Target, a DUF2470 domain-containing protein from Actinomycetes: MEQEPFTPDVVEAIARHMNDDHAEDSVLIVRALGGQPEATAAVLTGLDADGVDFSVEVEGRTVPVRIPWSRRLTERSQVRVEVVRMYDEARKALGLPPREQNRSH

Starting design, an 80-residue minibinder: SRRRRERRFERILERLDRRFERAERARDLRALRRILRELRRARRRAARSGDHRYAWLFYLLRSMVRDYYRRLARRRRRRQ

Predicted complex (target, then binder):
């Protein structure tokens, strides 16, 4: 069994991708799940087997926010599953429609 | 059914993730390019069938494979 599922390289790749391409998704997550409903920005700063860390801008301040995963993770593929779960939950909690529906009719 | 489609997508995602790990260890640019094409097709298939969670999962994995591919390709050019 792997004891340390997330190498620094894996963590860096996930953080870079989220911060470069999905920063708005991170804002929704910290608003709905991270207790920062007025957050204006969120930067993913790290993660481990138990959760994900953000640096959040709110009311002109920068505050740290940690959100636990739904369970302890053992493989890096599970981070992607959890991030998508958090995003879906955040949209639901904020009353937003699910991410775009299937367009093949 | 939807559950049957979801299990199929889950298996595809797991296989591609394992292949990515192997291609990463081997620093195999050709394998990475093949994985990128397969992920693009899988994402589109999931999106067309309304399986938006899996479409996002394929998109996210593809983005990570692409980032690694680009970094590896740049590194090799610098060493040449």
């Amino acid at each position: 069994m792997e004891q340390e599922p997330f190498t620094p390289d894996v963590v860096e790749a996930i953080a870079r991708h989220m911060n470069d391409d999905h920063a708005e998704d991170s804002v929704l997550i910290v608003r709905a799940l991270g207790g920062q409903p007025e957050a204006t920005a969120a930067v993913l700063t790290g993660l481990d087997a138990d959760g994900v860390d953000f640096s959040v801008e709110v009311e002109g301040r920068t505050v740290p926010v940690r959100i636990p995963w739904s369970r302890r993770l053992t493989e890096r593929s599970q981070v992607r599953v959890e991030v998508v779960r958090m995003y879906d939950e955040a949209r639901k909690a904020l009353g937003l429609p699910p991410r775009e529906q299937n367009r093949s009719h | 059914s939807r559950r049957r489609r979801e299990r199929r997508f889950e298996r595809i995602l797991e296989r591609l993730d394992r292949r990515f790990e192997r291609a990463e260890r081997a620093r195999d640019l050709r394998a990475l390019r093949r994985i990128l094409r397969e992920l693009r097709r899988a994402r589109r298939r999931a999106a067309r069938s309304g399986d938006h969670r899996y479409a996002w999962l394929f998109y996210l994995l593809r983005s990570m494979v692409r980032d690694y591919y680009r970094r590896l390709a740049r590194r090799r050019r610098r060493r040449q």

Every structure and every outcome described here was computed, judged from the modelled interface, and none was measured in a laboratory.

## Variant 1: E24L and L60F

Two substitutions were made in the starting design: E24L in the binder's first helix and L60F in its third. The variant came out behind in the prediction, by a plain margin, and the starting design was kept as the working design.

The contacts cannot explain this result. Neither the starting design nor the variant was placed reliably on the target, so there was no trustworthy interface in which to compare Glu24 with Leu24, or Leu60 with Phe60. On general chemistry, E24L removed a negative charge and L60F enlarged a nonpolar side chain.

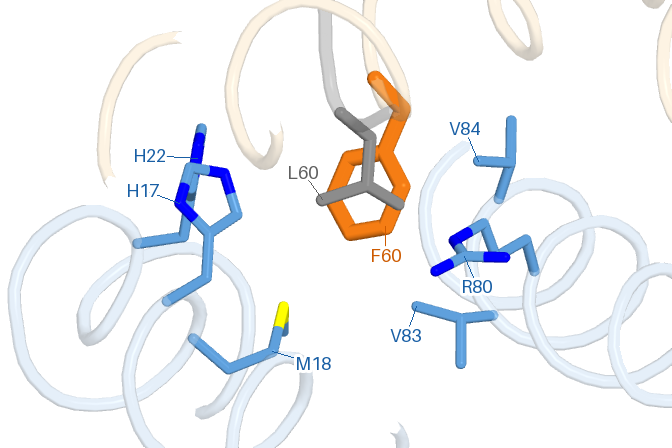
Close-up of L60F, with the old side chain in gray, the new one in orange and target residues including His17, His22, Arg80 and Val83 in blue. Dashes in these pictures mark polar contacts in a single prediction; only those that persist from model to model count as bonds in the text.

## Variant 2: S63G

A single substitution, S63G, replaced a small polar residue in the third helix with glycine, which has no side chain. By the model, the variant was far more likely to bind, and it became the working design.

The binder now had a reliable predicted placement, with Gly63 lightly touching the target's His17. As nothing else changed, the gain belongs to this substitution. Glycine usually loosens a helix, so the benefit probably came from its small size, which may have let the third helix sit close to the target.

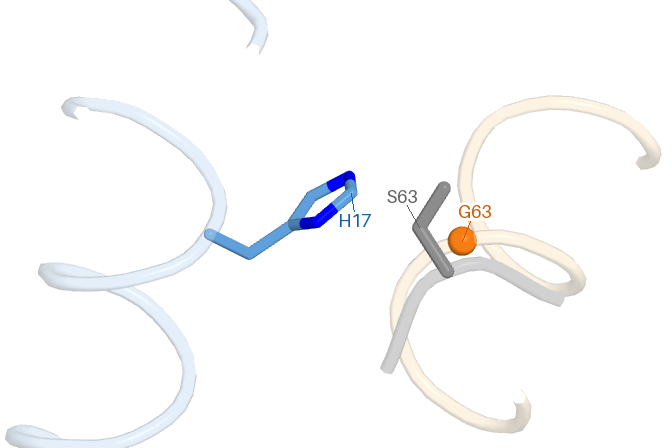
Close-up of S63G beside the target's His17.

## Variant 3: Y59W

In the working design, which now carried Gly63, Y59W exchanged one aromatic residue of the third helix for a larger one. Predicted affinity fell sharply, and the working design stayed as it was.

Tyr59 had rested against the target's His22. Trp59 kept that contact and added one with the target's Arg99, while the binder's Asp17 gained a contact with the target's Ser77. On paper the interface grew, so the contacts do not explain the loss. Perhaps the bulkier ring fitted poorly, but the model's contacts do not show it.

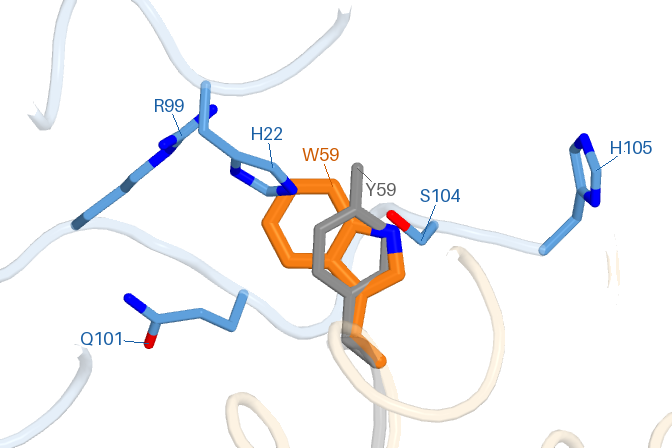
Close-up of Y59W, with target residues including His22, Arg99 and Gln101.

## Variant 4: E24L, H52E, Y59R and D67E

Four substitutions were made together: E24L in the first helix, and H52E, Y59R and D67E in the third. The variant was far less likely to bind, by the model, and was set aside.

Glu24 had formed a salt bridge with the target's Arg76; Leu24 lay against Val10 instead. His52 had only grazed the target's Gln101, and Glu52 moved onto Glu100, another acid. Arg59 made only slight contact with His17, Asp21 and His22. At position 67, aspartate's hydrogen bond to His17 gave way to looser contacts with Ala13, Arg16 and His17.

The binder also shifted, and its Leu57, Leu60 and Met64 lost contacts with the target's Val81, Arg80 and His17, respectively. One likely contributor was the loss of Glu24's charge opposite Arg76, but the four effects cannot be separated.

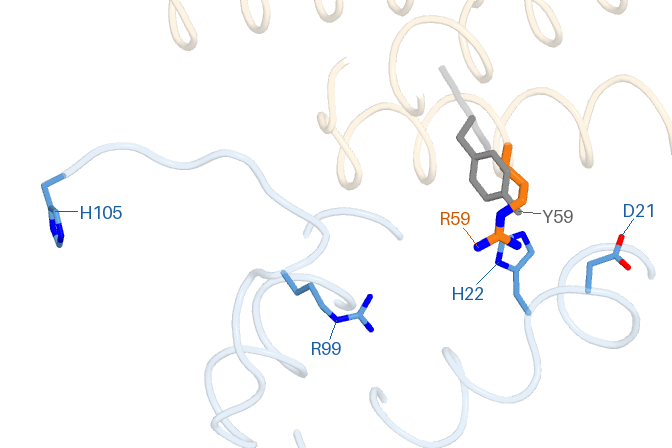
Close-up of Y59R, with the target's Asp21, His22, Arg99 and His105.

## Variant 5: R43E and L61F

R43E reversed a charge in the second helix, and L61F put an aromatic ring in place of a leucine in the third. The pair came out ahead in the prediction, by a plain margin, and both substitutions were carried forward.

Arg43 had only brushed the target's Gln101, and Glu43 had no steady contact with the target. Phe61 stayed against Arg80, where Leu61 had been. Nearby, the binder's Leu60 gained a contact with the target's Val83, while its Asp17 came close to Glu75, a pairing of like charges.

Phe61 may have helped, since a flat aromatic ring can stack well against arginine. The variant does not show how the gain was shared between the two changes.

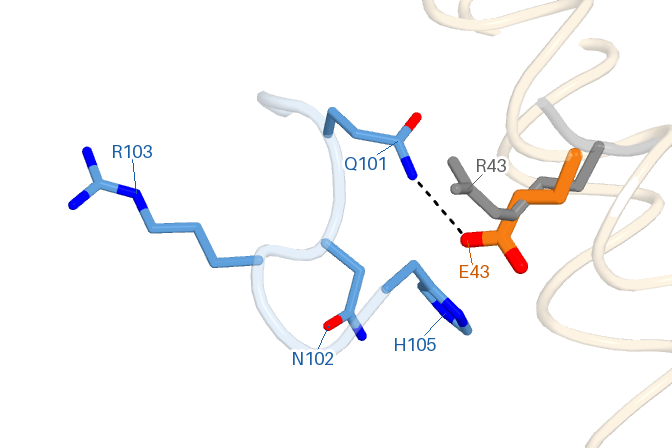
Close-up of R43E, with the target's Gln101, Asn102, Arg103 and His105.

## Variant 6: E24Q and L60Q

With Glu43 and Phe61 now in the working design, E24Q and L60Q placed a neutral, polar glutamine in the first and third helices. Predicted affinity dropped a long way, and neither substitution was kept.

Before the change, Glu24 held its salt bridge with the target's Arg76, and Leu60 lay against His22, Arg80 and Val83. Afterward the model no longer gave the binder a dependable position, so no new contacts can be read. A plausible reason is that glutamine lacks the charge that paired with Arg76, though L60Q may have mattered as much.

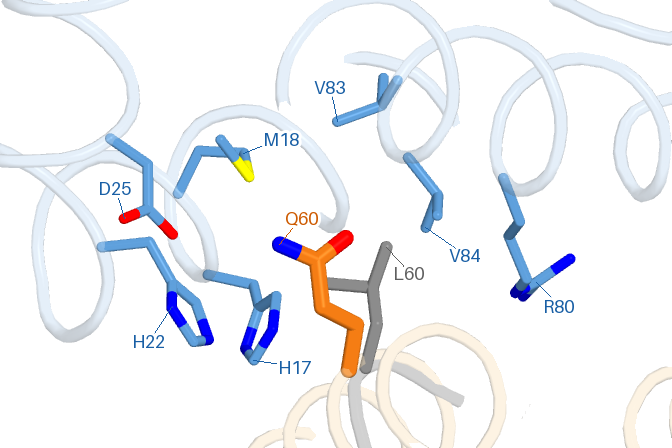
Close-up of L60Q, with target residues including His17, His22, Arg80 and Val83.

## Variant 7: H52Y, W56M, Y59D and M64L

Four positions in the third helix changed at once: H52Y, W56M, Y59D and M64L. The variant was more likely to bind, by the model, and all four substitutions entered the working design.

Tyr52 settled against the target's Arg99 and Glu100, where His52 had scarcely touched Arg99. Met56 kept Trp56's contacts with Val84 and Tyr87 but gave up those with His22, Asp25 and Arg99. Asp59 formed side-chain hydrogen bonds to His17 and His22, and its backbone formed another to His17. Leu64 exchanged Ile14, His17 and Arg80 for Val10.

The binder shifted slightly in the process. Its Arg53 reached Val84, and its Arg66 gained a hydrogen bond to His17. Asp59 looks like a good match for two histidines, which are polar and can carry positive charge, but the gain belongs to the group of four.

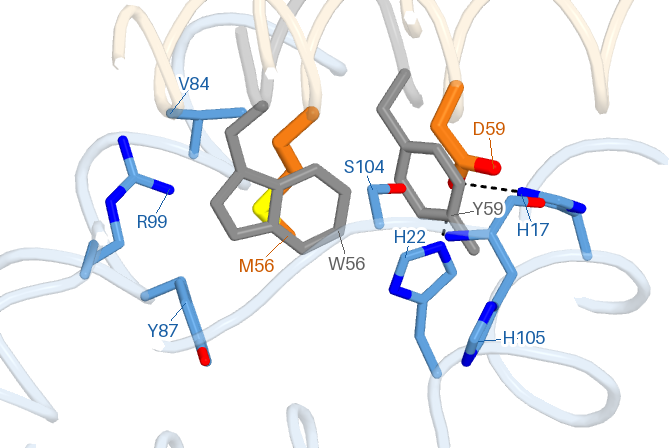
Close-up of W56M and Y59D, with target residues including His17, His22, Val84, Tyr87 and Arg99.

## Variant 8: A55P and D59G

A55P and D59G were made in the third helix of the updated working design. This variant fell behind in the prediction, by a plain margin, and was not carried forward.

Pro55 touched the target's Gln101, where Ala55 had no steady contact. Gly59 kept the backbone hydrogen bond to His17, but the side-chain bonds to His17 and His22 were gone. The binder's Tyr52 gained contacts with Tyr87 and Asp88, while Leu64 lost Val10 and Arg66 lost its hydrogen bond to His17.

The loss fits the absence of a side chain at position 59 to engage the histidines. Proline, which often disturbs helices, came along with it, so the cause remains open.

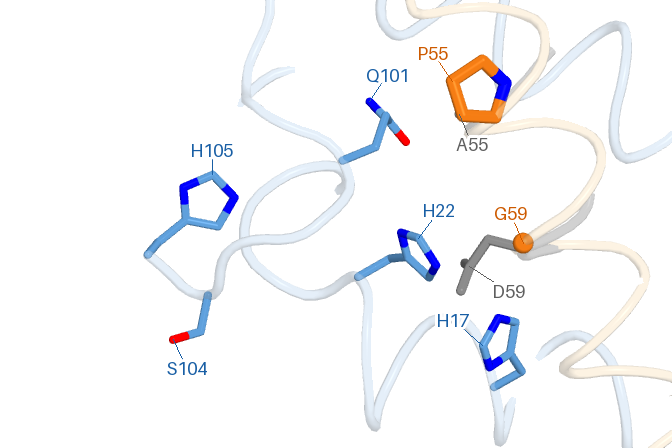
Close-up of D59G and A55P, with target residues including His17, His22 and Gln101.

## Variant 9: R53Q, M56P, L57V and D67E

This set, all in the third helix, comprised R53Q, M56P, L57V and D67E. By the model it was far less likely to bind, and the working design was unchanged.

Gln53 touched the target's Val84 more lightly than Arg53 had. Pro56 kept Val84 but lost Tyr87. Val57 held the same three contacts as Leu57: Arg80, Val81 and Val84. Glu67 lost aspartate's contact with Ala13 and its salt bridge with Arg16, and ended up near Asp20, a like charge.

The binder shifted as well, and Asp59 lost all its hydrogen bonds to the target's histidines. Proline in the middle of a helix is a likely source of such disruption, though the other three changes may have contributed.

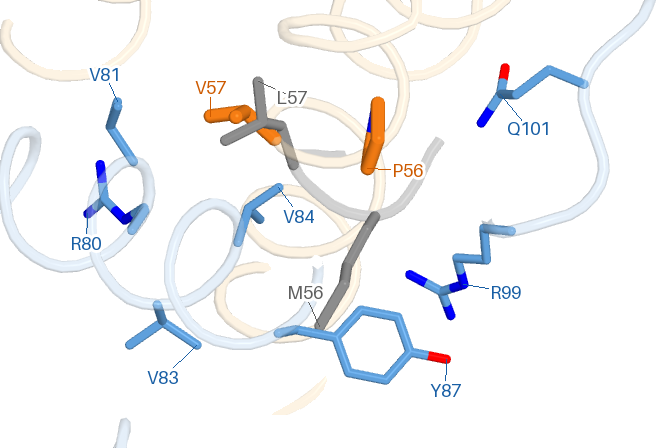
Close-up of L57V and M56P, with target residues including Arg80, Val81, Val84 and Tyr87.

## Variant 10: E43N and L60D

E43N lay in the second helix and L60D in the third. Predicted affinity fell by a large amount, and both were dropped.

Position 43 had no steady contact before or after. At position 60, leucine had rested on the target's His22, Arg80 and Val83. Asp60 formed hydrogen bonds to His17 and His22 but lost Arg80 and Val83. The binder moved, and the neighboring Asp59 lost its hydrogen bonds to His17.

The likeliest reason is that a charged side chain could not replace leucine's nonpolar contact with Val83. E43N was present too, so this remains an inference.

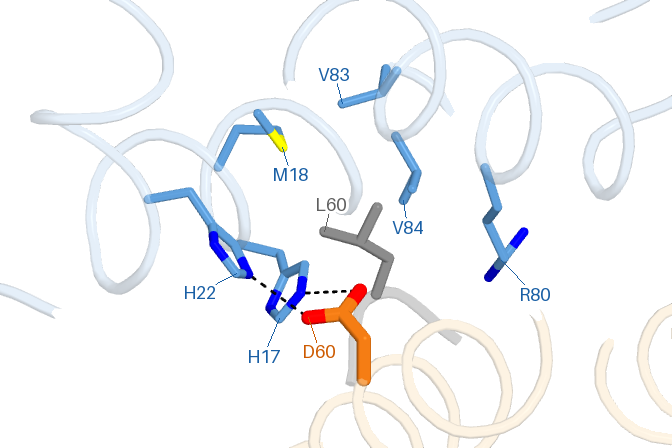
Close-up of L60D, with target residues including His17, His22, Arg80 and Val83.

## Variant 11: M56H, L57E, D59N and D67Q

Four more substitutions in the third helix were tried together: M56H, L57E, D59N and D67Q. The result came out far behind in the prediction, and the working design stood.

Several new polar contacts appeared. His56 kept Val84 and Tyr87 and added hydrogen bonds to the target's Asp25 and Arg99. Glu57 formed a salt bridge with Arg80 but lost Val81 and Val84. Asn59 kept only the hydrogen bond to His22. Gln67 gained a hydrogen bond to Asp20 but gave up aspartate's salt bridge with Arg16.

More polar contacts did not mean a better prediction. One probable reason is that Glu57 gave up nonpolar contact with two valines, though the four changes cannot be told apart.

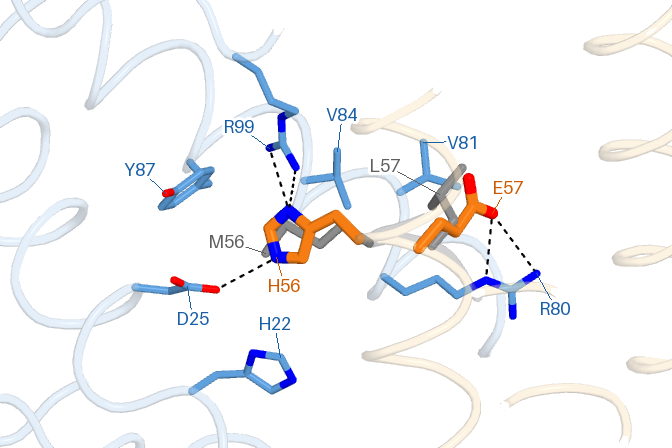
Close-up of M56H and L57E, with target residues including Asp25, Arg80, Val81, Val84 and Arg99.

## Variant 12: E24W, D59L, F61Q and L64D

E24W changed the first helix, while D59L, F61Q and L64D changed the third. The variant was much less likely to bind, by the model, and was rejected.

Trp24 barely reached the target's Arg76, with which Glu24 had formed a salt bridge. Leu59 rested on His22 without any of aspartate's hydrogen bonds. Gln61 remained against Arg80. Asp64 left Val10 and formed salt bridges with Arg76 and Arg80.

The binder shifted, and its Arg53 and Arg66 lost contacts with Val84 and His17. The new salt bridges at position 64 evidently did not make up for the rest. Losing two well-matched acids, Glu24 and Asp59, may be why.

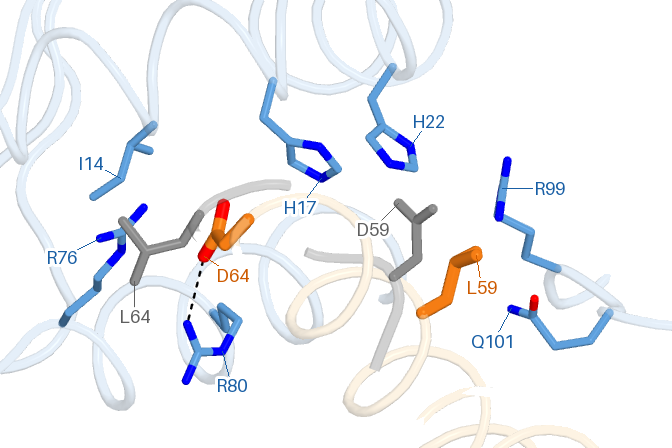
Close-up of L64D and D59L, with target residues including His17, His22, Arg76 and Arg80.

## Variant 13: L13F, F20G, A55E and R71E

L13F and F20G altered the first helix, and A55E and R71E the third. Predicted affinity collapsed, and none of the four was kept.

In the working design, Leu13 lightly touched the target's Arg80, Phe20 lay on Arg76, and Ala55 had no steady contact. Arg71 formed salt bridges with Asp9 and Glu12, despite sitting near the like-charged Arg16. The variant had no reliable placement, so its own contacts cannot be described.

R71E offers a sensible partial explanation, since it would set a negative charge near two target acids. Losing Phe20 could also have hurt.

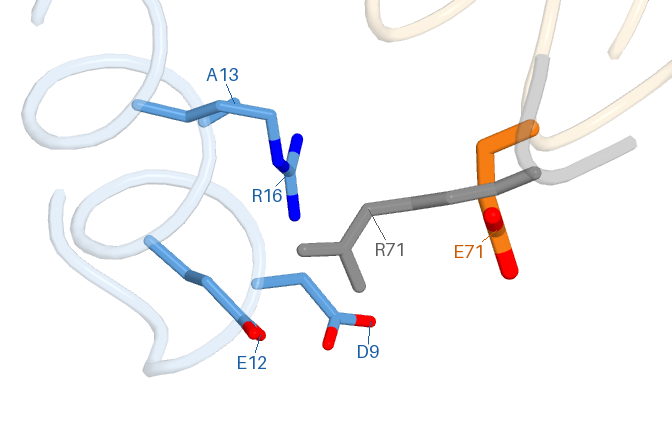
Close-up of R71E, with the target's Asp9, Glu12, Ala13 and Arg16.

## Variant 14: Y52T

One substitution was made, Y52T, replacing a large aromatic residue in the third helix with a small polar one. The prediction was essentially level with the working design, which was retained.

Tyr52 had lain against the target's Arg99 and Glu100. Thr52 kept Arg99 and touched Gln101 in place of Glu100. With no other change involved, this suggests that the tyrosine ring was not essential here, probably because a smaller side chain could still reach Arg99.

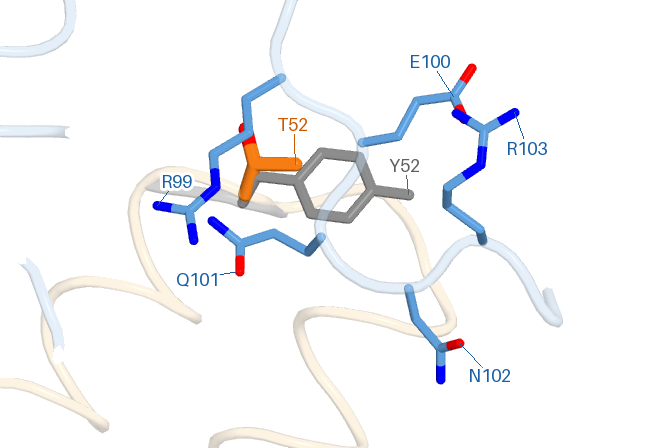
Close-up of Y52T, with target residues including Arg99, Glu100 and Gln101.

## Variant 15: R53K and D59A

R53K kept a positive charge in the third helix, while D59A removed one acid. Together they were less likely to bind, by the model, and the working design remained in place.

Lys53 still lay against the target's Val84 and also reached Asp88. Ala59 kept the backbone hydrogen bond to His17 but had no side-chain bonds to His17 or His22. The binder shifted, with Leu64 losing Val10 and Arg66 losing its bond to His17.

The missing acid at position 59 is the more likely reason, since Lys53 kept its predecessor's contact, but the pair was not tested separately.

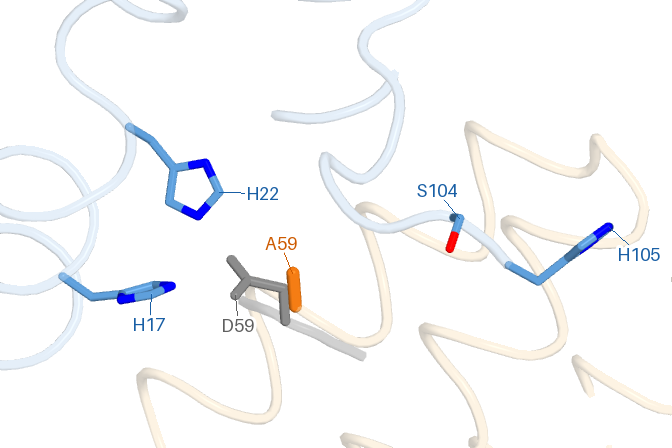
Close-up of D59A, with the target's His17, His22, Ser104 and His105.

## Variant 16: D17K and R53Q

D17K reversed a charge in the first helix, and R53Q removed one in the third. The variant came out far behind in the prediction, and the working design was kept.

Asp17 had formed a salt bridge with the target's Arg80, and Arg53 had rested on Val84. With both changed, the model no longer placed the binder reliably. Lysine at position 17 would be expected to repel Arg80, which may account for much of the fall, although R53Q could have added to it.

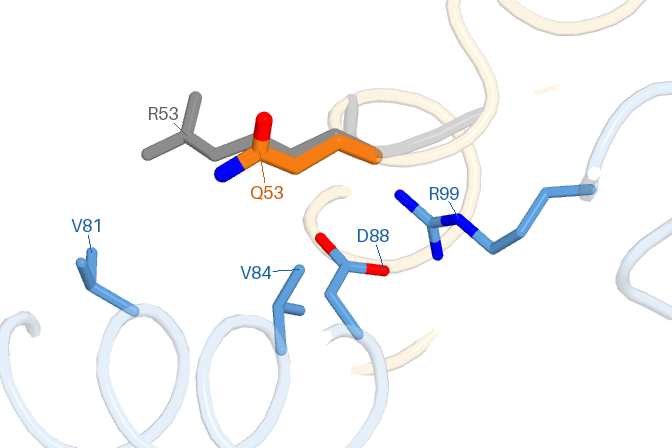
Close-up of R53Q, with the variant laid onto the earlier design's pose and the target's Val81, Val84, Asp88 and Arg99 shown.

## The final design

The best design overall was the one formed at variant 7. It differs from the start by R43E, H52Y, W56M, Y59D, L61F, S63G and M64L, and its predicted affinity is far higher.

Final design: SRRRRERRFERILERLDRRFERAERARDLRALRRILRELRRAERRAARSGDYRYAMLFDLFRGLVRDYYRRLARRRRRRQ

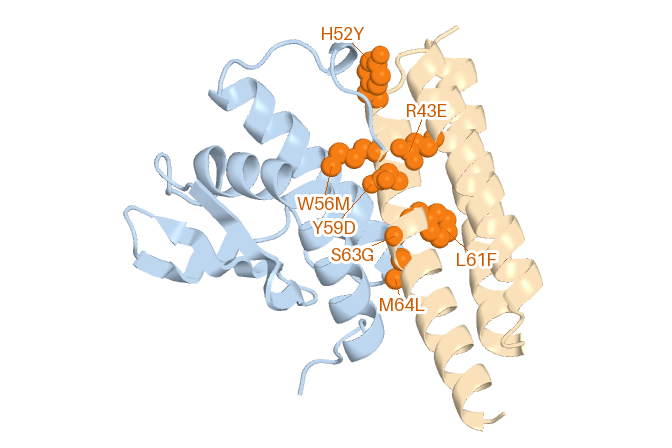
The whole final complex, with the target in pale blue, the binder in pale orange and the side chains that differ from the start as orange spheres.

## What this target wants from a binder

The predictions favor a third helix that combines a nonpolar stripe with well-placed charges. Leu57 and Leu60 cover Val81, Val83, Val84 and the side chain of Arg80, and every replacement tried at either position came with a loss, though always alongside other changes. Met56 also suits Val84 and Tyr87, Phe61 lies on Arg80, and Leu64 meets Val10. Gly63 has the clearest support, because it was tested alone and brought a large gain.

Acids are favored opposite the target's basic residues: Asp17 toward Arg80, Glu24 toward Arg76, Asp59 toward His17 and His22, and Asp67 toward Arg16. At position 59, glycine, alanine, asparagine and leucine all accompanied losses. At position 67, even glutamate did, so both charge and length may matter. Arg71 suits Asp9 and Glu12. Position 52 looks more forgiving, since tyrosine and threonine came out level.

The predictions disfavor polar or charged residues in place of Leu57 or Leu60, and tryptophan at position 59, which lost ground on its own. Also best avoided are a positive charge at position 17, a negative one at position 71, and proline at positions 55 or 56. Most of these cautions come from substitutions made in groups, so they are best treated as strong suspicions to be tested one at a time.